User: The target is the addiction module toxin RelE: MRVIAVSTLRDFWAKHPQAETPLRAWYADASRAVWKTPADIKAAHRNASFVGSNRVVFNIKGNDYRLIVAVHYNRGMMYIRFVGTHAEYDALDAGKV

The starting minibinder is: MKKVVEEAIEEAKKYTDNPKEFIDRTRSELADYADENGLSNDEFKELISYFYEEYGKELLENQ

This is the structural model for those sequences.
């Protein structure tokens, strides 16, 4: 799938160096993936959460970080809407990001 | 097409003033609109092209 944008992840791990390796791994996997349905994502990422019609929340490095993407299954793309610590995530409404 | 793009721009402005992030965020808002309104991929590409030509192109050139 096209993932927009890796620079969002790079900006985050510049401030959170321990996030770099797991975010690079996620990005590589998502870039290679063909996710046509939420079930395809759940099969690849068992701990993924689904919010609203097209928001998916990934756990990165266990509970340390949260990644929210908008997934457009019929368009083969996703947009990174949020990446942060779990504390930053707890302060927001994921369905509104 | 103009009104939809302007609304997406106004939403994206709430989150960033960095030109590349603004362009990416606006594209994400337009993709949500396209999904919600059942636009074809060709119609979605037209929205993106309109946004790029009317707003995004100049921002990238001024980087």
């Amino acid at each position: 799938m096209r993932v927009i944008a890796v620079s969002t992840l790079r900006d985050f791990w510049a401030k959170h160096p321990q996030a770099e390796t797991p975010l690079r791994a996620w990005y590589a996997d998502a870039s290679r993936a063909v996710w046509k349905t939420p079930a395809d994502i759940k099969a690849a990422h068992r701990n993924a959460s689904f919010v609203g019609s097209n928001r998916v929340v990934f756990n990165i490095k266990g509970n340390d970080y949260r990644l929210i993407v908008a997934v457009h299954y019929n368009r083969g793309m996703m947009y990174i809407r949020f990446v942060g610590t779990h504390a930053e995530y707890d302060a927001l409404d994921a369905g509104k990001v | 097409m103009k009104k939809v793009v302007e609304e997406a721009i106004e939403e994206a402005k709430k989150y960033t003033d960095n030109p590349k992030e603004f362009i990416d965020r606006t594209r994400s808002e337009l993709a949500d609109y396209a999904d919600e309104n059942g636009l074809s991929n060709d119609e979605f590409k037209e929205l993106i092209s309109y946004f790029y030509e009317e707003y995004g192109k100049e921002l990238l050139e001024n980087q």

Model: Every structure and binding outcome here is predicted from a modelled interface, not measured.

User: The first mutant has aspartate in place of Ser28 and isoleucine in place of Glu29. In the binder's second helix, Ser28 rests against the target's Tyr79 and Arg81 and hydrogen-bonds to that arginine, while Glu29 forms a salt bridge with it. What happens?

Model: The pair is expected to hurt. The mutant cannot be placed reliably on the target, so its contacts are unknown. Losing the salt bridge may matter, but the swaps cannot be separated.

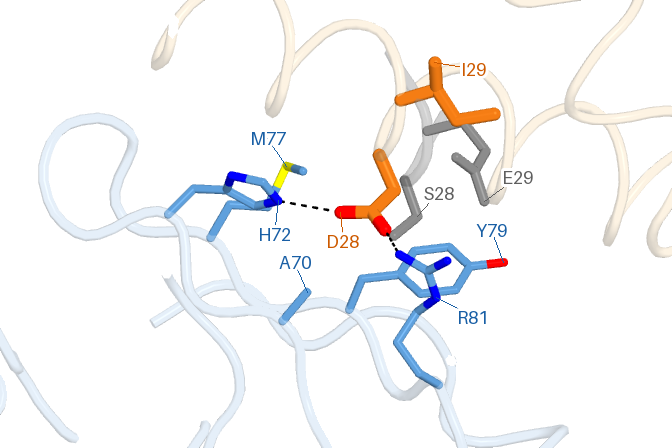
Aspartate in place of Ser28 and isoleucine in place of Glu29 near the target's Tyr79 and Arg81, with old side chains gray, new ones orange and target residues blue. In every panel, a dashed line is a polar contact in that particular model; a bond that most other predictions lack is treated as absent in the text.

User: Back on the starting design, what about glutamate in place of Arg25 and aspartate in place of Ala34? Also in the second helix, Arg25 lies against the target's like-charged Arg81, and Ala34's backbone hydrogen-bonds to the target's Arg75.

Model: These are expected to hurt badly. No dependable arrangement emerges, although acids near arginines look complementary.

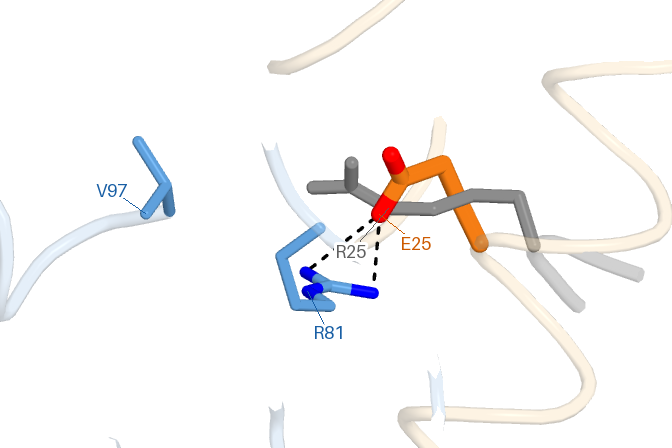
Glutamate in place of Arg25, with the target's Arg81 and Val97.

User: And glutamate in place of Arg25 alone, beside that same target arginine?

Model: It is expected to hurt too, though less, suggesting that the binder's Asp34 adds harm of its own. Placement is again uncertain. Perhaps another acid sits poorly among the binder's Glu21, Asp24 and Glu29.

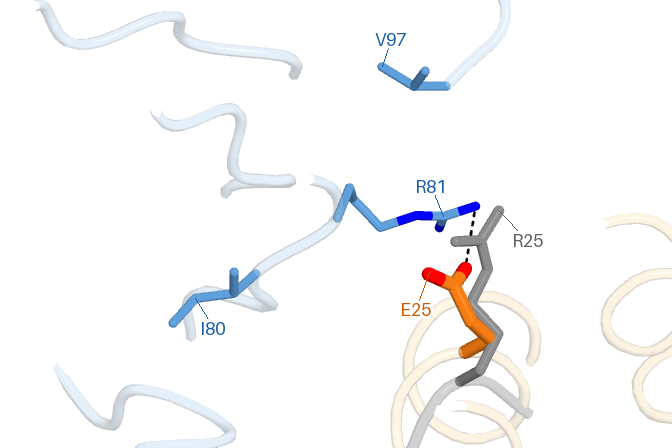
Glutamate in place of Arg25, with the target's Ile80, Arg81 and Val97.

User: Consider lysine in place of Glu11, serine in place of Asp24, glycine in place of Arg27 and aspartate in place of Ser28. Glu11, in the first helix, has no steady target contact. Asp24 touches the target's Ile4, Arg27 meets its Tyr79 near its like-charged Arg2, and Ser28 engages its Tyr79 and Arg81.

Model: This set is expected to hurt. Without a trustworthy complex the cause is unclear, though glycine could loosen the second helix.

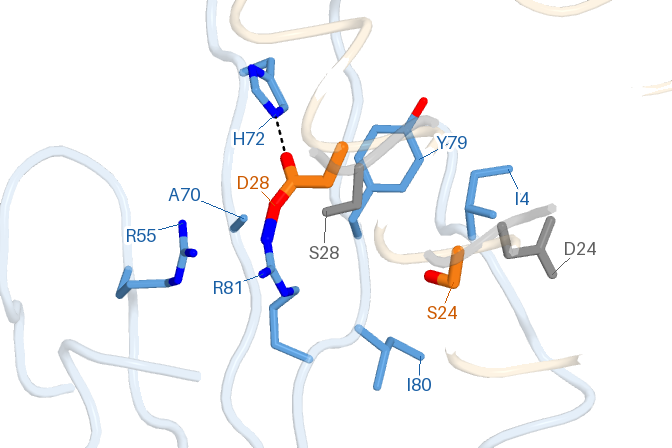
Aspartate in place of Ser28 and serine in place of Asp24, near the target's Ile4, Tyr79 and Arg81.

User: What about arginine in place of Glu21, leucine in place of Arg25, histidine in place of Arg27 and isoleucine in place of Leu59? The first three old residues, all in the second helix, face like charges: the target's Asp11, Arg81 and Arg2, respectively. Leu59, in the third helix, makes no lasting contact.

Model: Together they are expected to help greatly, and all four carry forward. The binder's Arg21 touches the target's Thr8 and hydrogen-bonds to the backbone of its Ile80 and Arg81. Leu25 rests on the target's Arg81, His27 on its Tyr79, and Ile59 stays out of contact. The binder's Asp32 gains a hydrogen bond to the target's His72 but loses a salt bridge to its Arg81, and the binder's Phe44 leaves the target's Met77. Less repulsion and the new backbone bonds probably contribute, though no single swap can take credit.

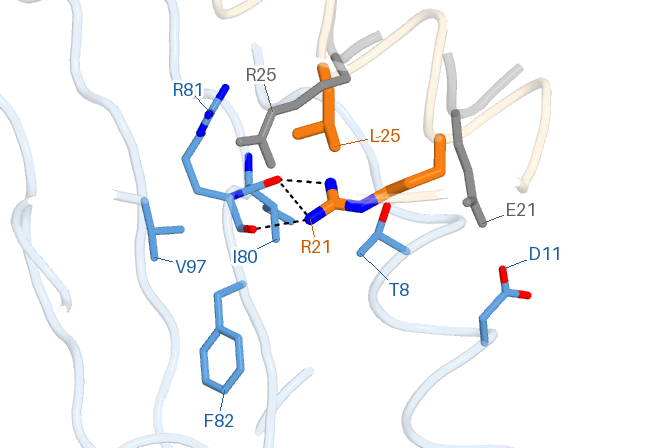
Arginine in place of Glu21 and leucine in place of Arg25, with the target's Thr8, Asp11, Ile80 and Arg81.

User: Next come proline in place of Tyr15, glutamine in place of Ala34, proline in place of Asp35 and tyrosine in place of Leu39. Tyr15, in the first helix, hydrogen-bonds to the target's Lys96 backbone. Asp35 bonds to the target's His72 and pairs with its Arg75, which the backbones of binder Ala34 and loop residue Leu39 also hold.

Model: Against the best design so far, this is expected to hurt severely. No reliable complex is predicted. Prolines may disrupt both helices, and removing the acid probably weakens the hold on the target's Arg75.

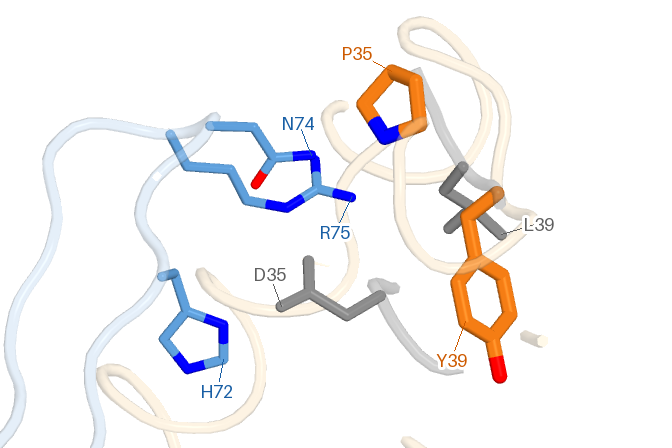
Proline in place of Asp35 and tyrosine in place of Leu39, overlaid on the earlier design's pose beside the target's His72, Asn74 and Arg75.

User: How does isoleucine in place of Arg21 fare? The arginine touches the target's Thr8 and bonds to its backbone.

Model: That swap is expected to hurt. Isoleucine only grazes the target's Thr8 and Asp11, and its side chain cannot donate hydrogen bonds. That loss likely outweighs a contact gained between the binder's Tyr15 and the target's Val97.

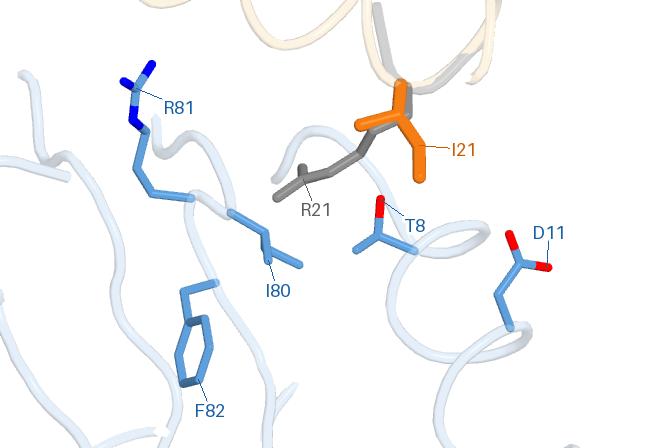
Isoleucine in place of Arg21, with the target's Thr8, Asp11, Ile80 and Arg81.

User: And glutamine in place of Lys45, a third-helix residue without steady target contact?

Model: It is expected neither to help nor to hurt, and is not kept. Glutamine also stays off the interface, which probably explains this, although the binder's Asp32 loses its bond to the target's His72.

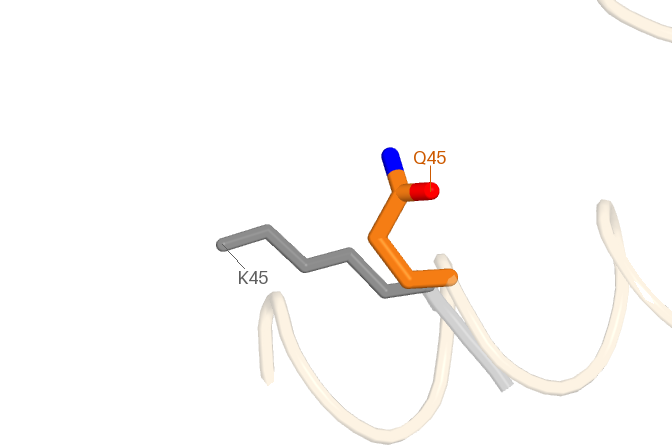
Glutamine in place of Lys45, with no target residue close enough to draw.

User: What of tyrosine in place of both Arg21, which bonds to the target's backbone, and His27, which touches the target's Tyr79?

Model: The two are expected to hurt. Tyr21 meets the target's Thr8 and hydrogen-bonds to its Asp11, while Tyr27 still touches its Tyr79. The backbone bonds disappear, as does binder Asp32's bond to target His72, and the new bond may be too little compensation.

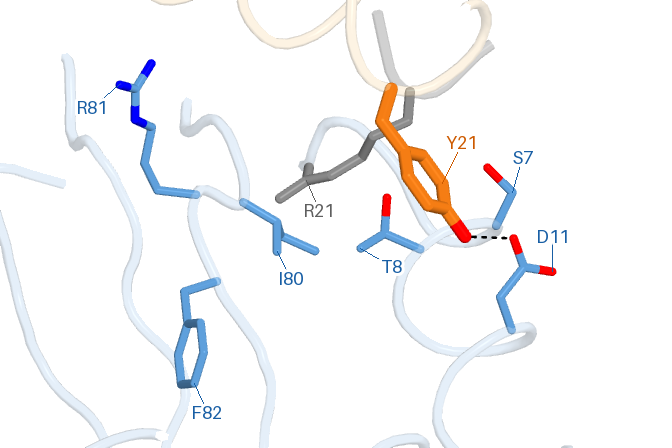
Tyrosine in place of Arg21, with the target's Thr8, Asp11, Ile80 and Arg81.

User: What about leucine in place of Phe22, in the second helix but without lasting target contact?

Model: This is expected to help a great deal, giving a new best design so far. Leucine makes no steady contact either. Elsewhere, binder His27 reaches target Ile4 and binder Asn41 bonds to the target's Asn74 backbone, while binder Asp35 packs less against target His72. The helices may settle together differently, but direct contacts do not explain the gain.

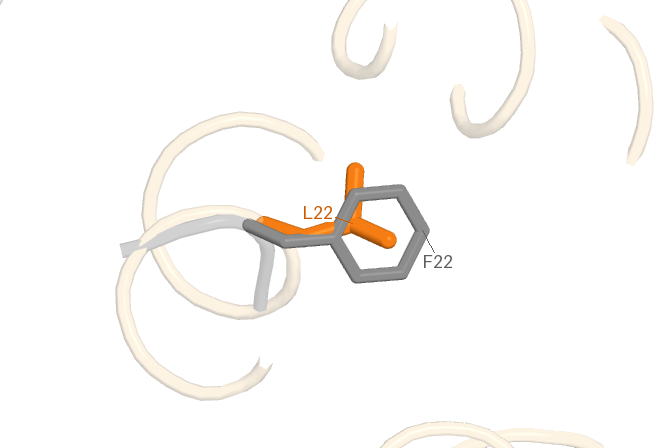
Leucine in place of Phe22, with no target residue close enough to draw.

User: Now take histidine in place of Arg21, leucine in place of His27, methionine in place of Ala31 and leucine in place of Phe44. Arg21 bonds to the target's backbone, His27 touches its Ile4 and bonds to its Tyr79, Ala31 nestles against its His72 and Tyr79, and third-helix Phe44 leans on its Arg75.

Model: The combination is expected to hurt greatly. Its position on the target is unresolved. Lost hydrogen bonds and crowding at binder position 31 are both plausible causes.

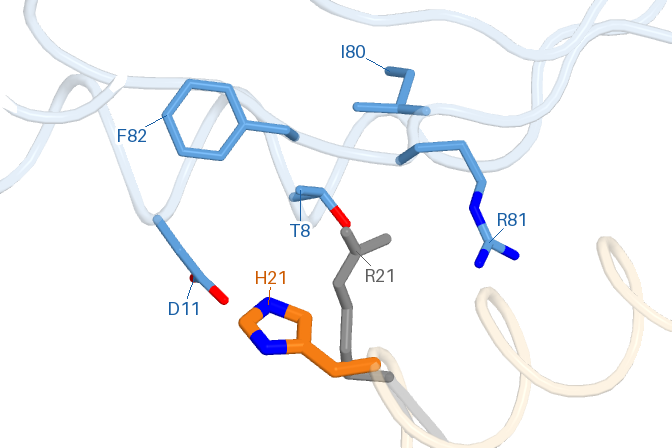
Histidine in place of Arg21, overlaid on the earlier design's pose near the target's Thr8, Ile80 and Arg81.

User: Another mutant has phenylalanine in place of Leu25, tyrosine in place of Ala31, valine in place of Asp35 and tyrosine in place of Leu39. Leu25 touches the target's Arg81, Ala31 its His72 and Tyr79, and Asp35 and the Leu39 backbone hold its Arg75.

Model: These are also expected to hurt badly, with no convincing complex. The larger rings may not fit, and valine cannot replace a salt bridge.

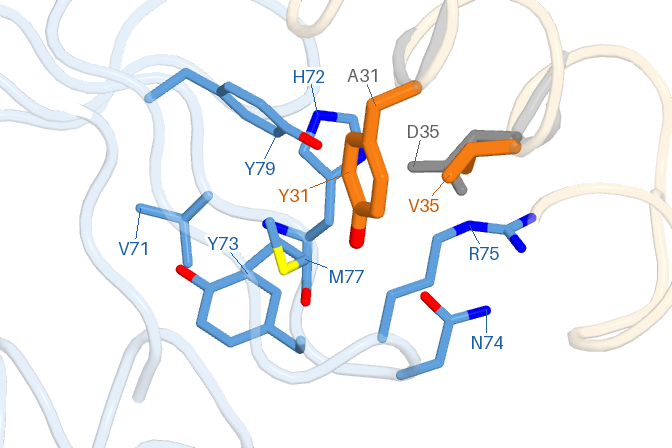
Tyrosine in place of Ala31 and valine in place of Asp35, overlaid on the earlier design's pose by the target's His72, Arg75 and Tyr79.

User: How about glutamate in place of Asp32 and tryptophan in place of Phe44? Asp32 hydrogen-bonds to the target's Asn54 and His72 and pairs with its Arg55, while Phe44 lies against its Arg75.

Model: This pair is expected to hurt. Glutamate keeps those partners, but tryptophan only brushes the target's Arg75 and Tyr79. Binder Asn41 loses its bonds to target Asn74 and Arg75, and binder His27 leaves target Ile4. The bulkier ring may displace the third helix, though its effect is not isolated.

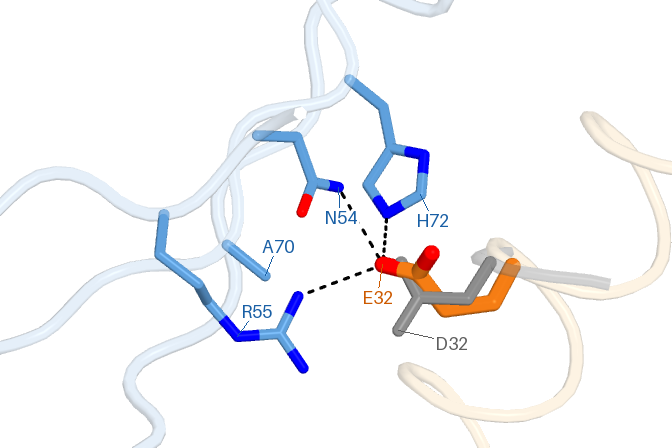
Glutamate in place of Asp32, with the target's Asn54, Arg55 and His72.

User: And lysine in place of Glu11 with leucine in place of Ile23? Neither old residue, in the first and second helices respectively, touches the target steadily.

Model: They are expected to help, and both join the best design so far. Neither new residue makes steady contact. Binder Tyr15 picks up target Val97, while binder His27 loses target Ile4. The benefit may come indirectly, through charge or internal packing.

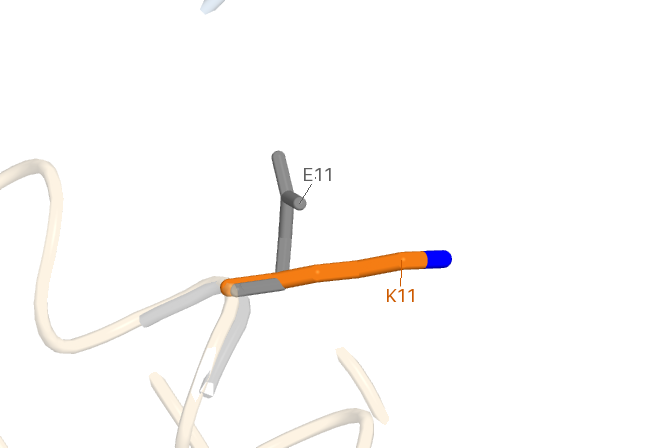
Lysine in place of Glu11, with no target residue close enough to draw.

User: What about tryptophan in place of Tyr15 and alanine in place of Arg21? Tyr15 touches the target's Val97 and bonds to its Lys96 backbone, while Arg21 engages its Thr8, Ile80 and Arg81.

Model: Those swaps are expected to hurt. Tryptophan keeps only the contact with target Val97, and alanine has no steady partner. Losing hydrogen bonds to the target's backbone is the likely cost.

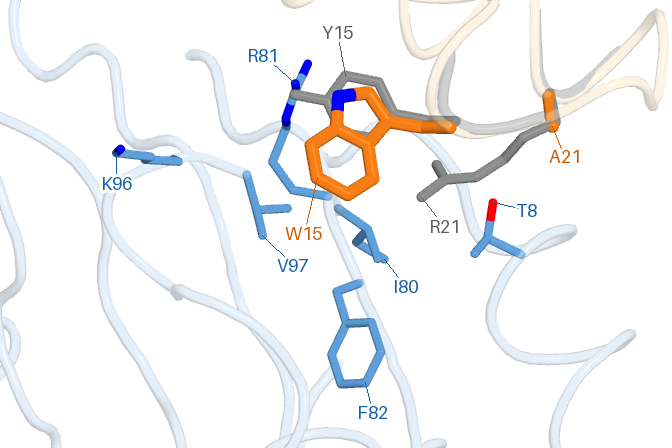
Tryptophan in place of Tyr15 and alanine in place of Arg21, with the target's Ile80, Arg81, Lys96 and Val97.

User: Consider glutamate in place of Ala34 and tryptophan in place of Phe44. Both old residues contact the target's Arg75, the alanine through its backbone.

Model: This is expected to hurt substantially. Both new side chains touch that arginine, and glutamate forms a salt bridge with it. However, the binder's Asp35 and Leu39 lose their bonds to it, and binder Asn41 loses target Asn74. The new contacts seem to disrupt a better network.

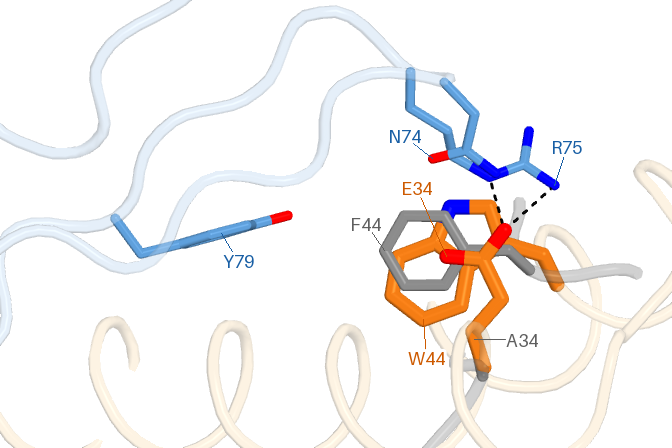
Tryptophan in place of Phe44 and glutamate in place of Ala34, with the target's Asn74, Arg75 and Tyr79.

User: What does methionine in place of Ala31 do alone? The alanine sits against the target's His72 and Tyr79.

Model: By itself it is expected to hurt greatly. Methionine additionally reaches the target's Arg75 and Met77, but the binder's Asp32, Asn41 and Phe44 lose contacts with target His72, Asn74 and Arg75, respectively. It probably wedges the surfaces apart, consistent with the earlier mutants carrying methionine or tyrosine here.

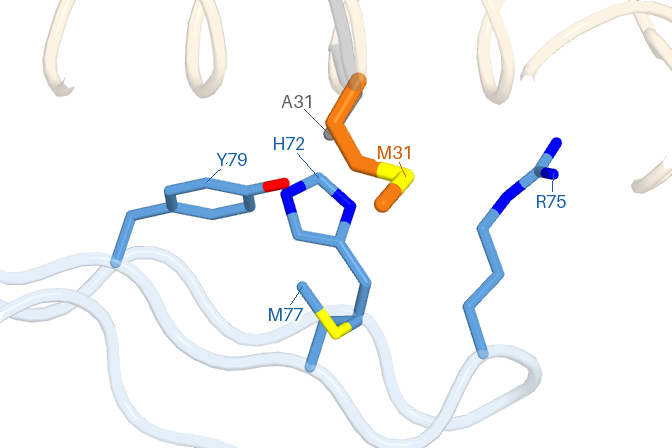
Methionine in place of Ala31, with the target's His72, Arg75, Met77 and Tyr79.

User: And tryptophan in place of His27 with alanine in place of Ser28? Both old residues touch the target's Tyr79; His27 hydrogen-bonds to it, and Ser28 to the target's Arg81.

Model: The pair is expected to hurt severely. The complex is too uncertain to read contacts from, but added bulk and the missing serine hydroxyl could both contribute.

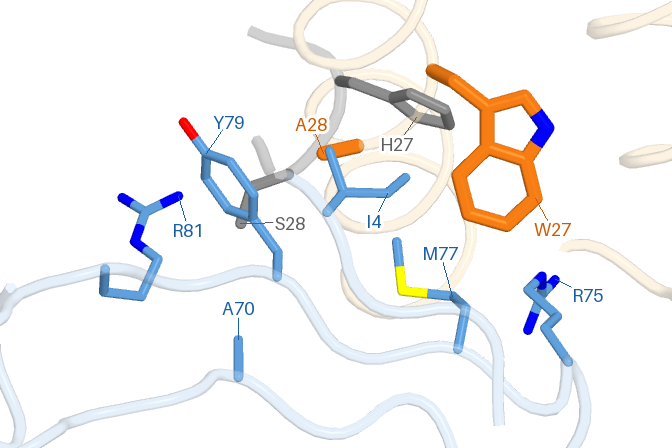
Tryptophan in place of His27 and alanine in place of Ser28, with the target's Ile4, Tyr79 and Arg81.

User: Which design is best overall, and what does this target want?

Model: The best design, predicted to bind far better than the start, is: MKKVVEEAIEKAKKYTDNPKRLLDLTHSELADYADENGLSNDEFKELISYFYEEYGKEILENQ

It carries Lys11, Arg21, Leu22, Leu23, Leu25, His27 and Ile59 as its changes.

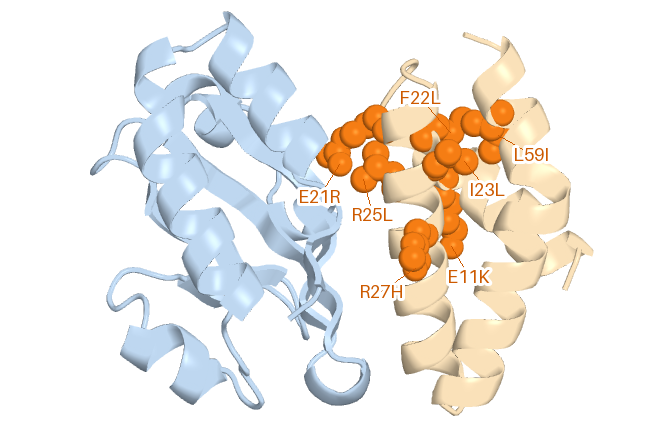
The whole final complex, with the target pale blue, the binder pale orange and side chains that differ from the start as orange spheres.

The predictions favor a second helix lying along the target's strands without like charges facing each other. Arginine suits binder position 21, where it reaches the target's backbone, and a small alanine suits position 31. Leucine is favored over phenylalanine at 22, apparently indirectly. Single swaps support all three choices.

Evidence for the other binder positions comes mostly from combined swaps. It favors leucine at 25, histidine at 27, serine at 28 and glutamate at 29 around the target's Tyr79 and Arg81, with aspartates at 32 and 35 for its Arg55 and Arg75. The binder's Asn41, Phe44 and backbone at 34 and 39 also surround that last arginine, while its Tyr15 bonds to the target's tail.

The predictions argue against bulk at binder position 31, acids at 25 or 34, and probably tryptophan at 44 or prolines within the helices. They favor preserving the existing hydrogen bonds over adding contacts with larger side chains.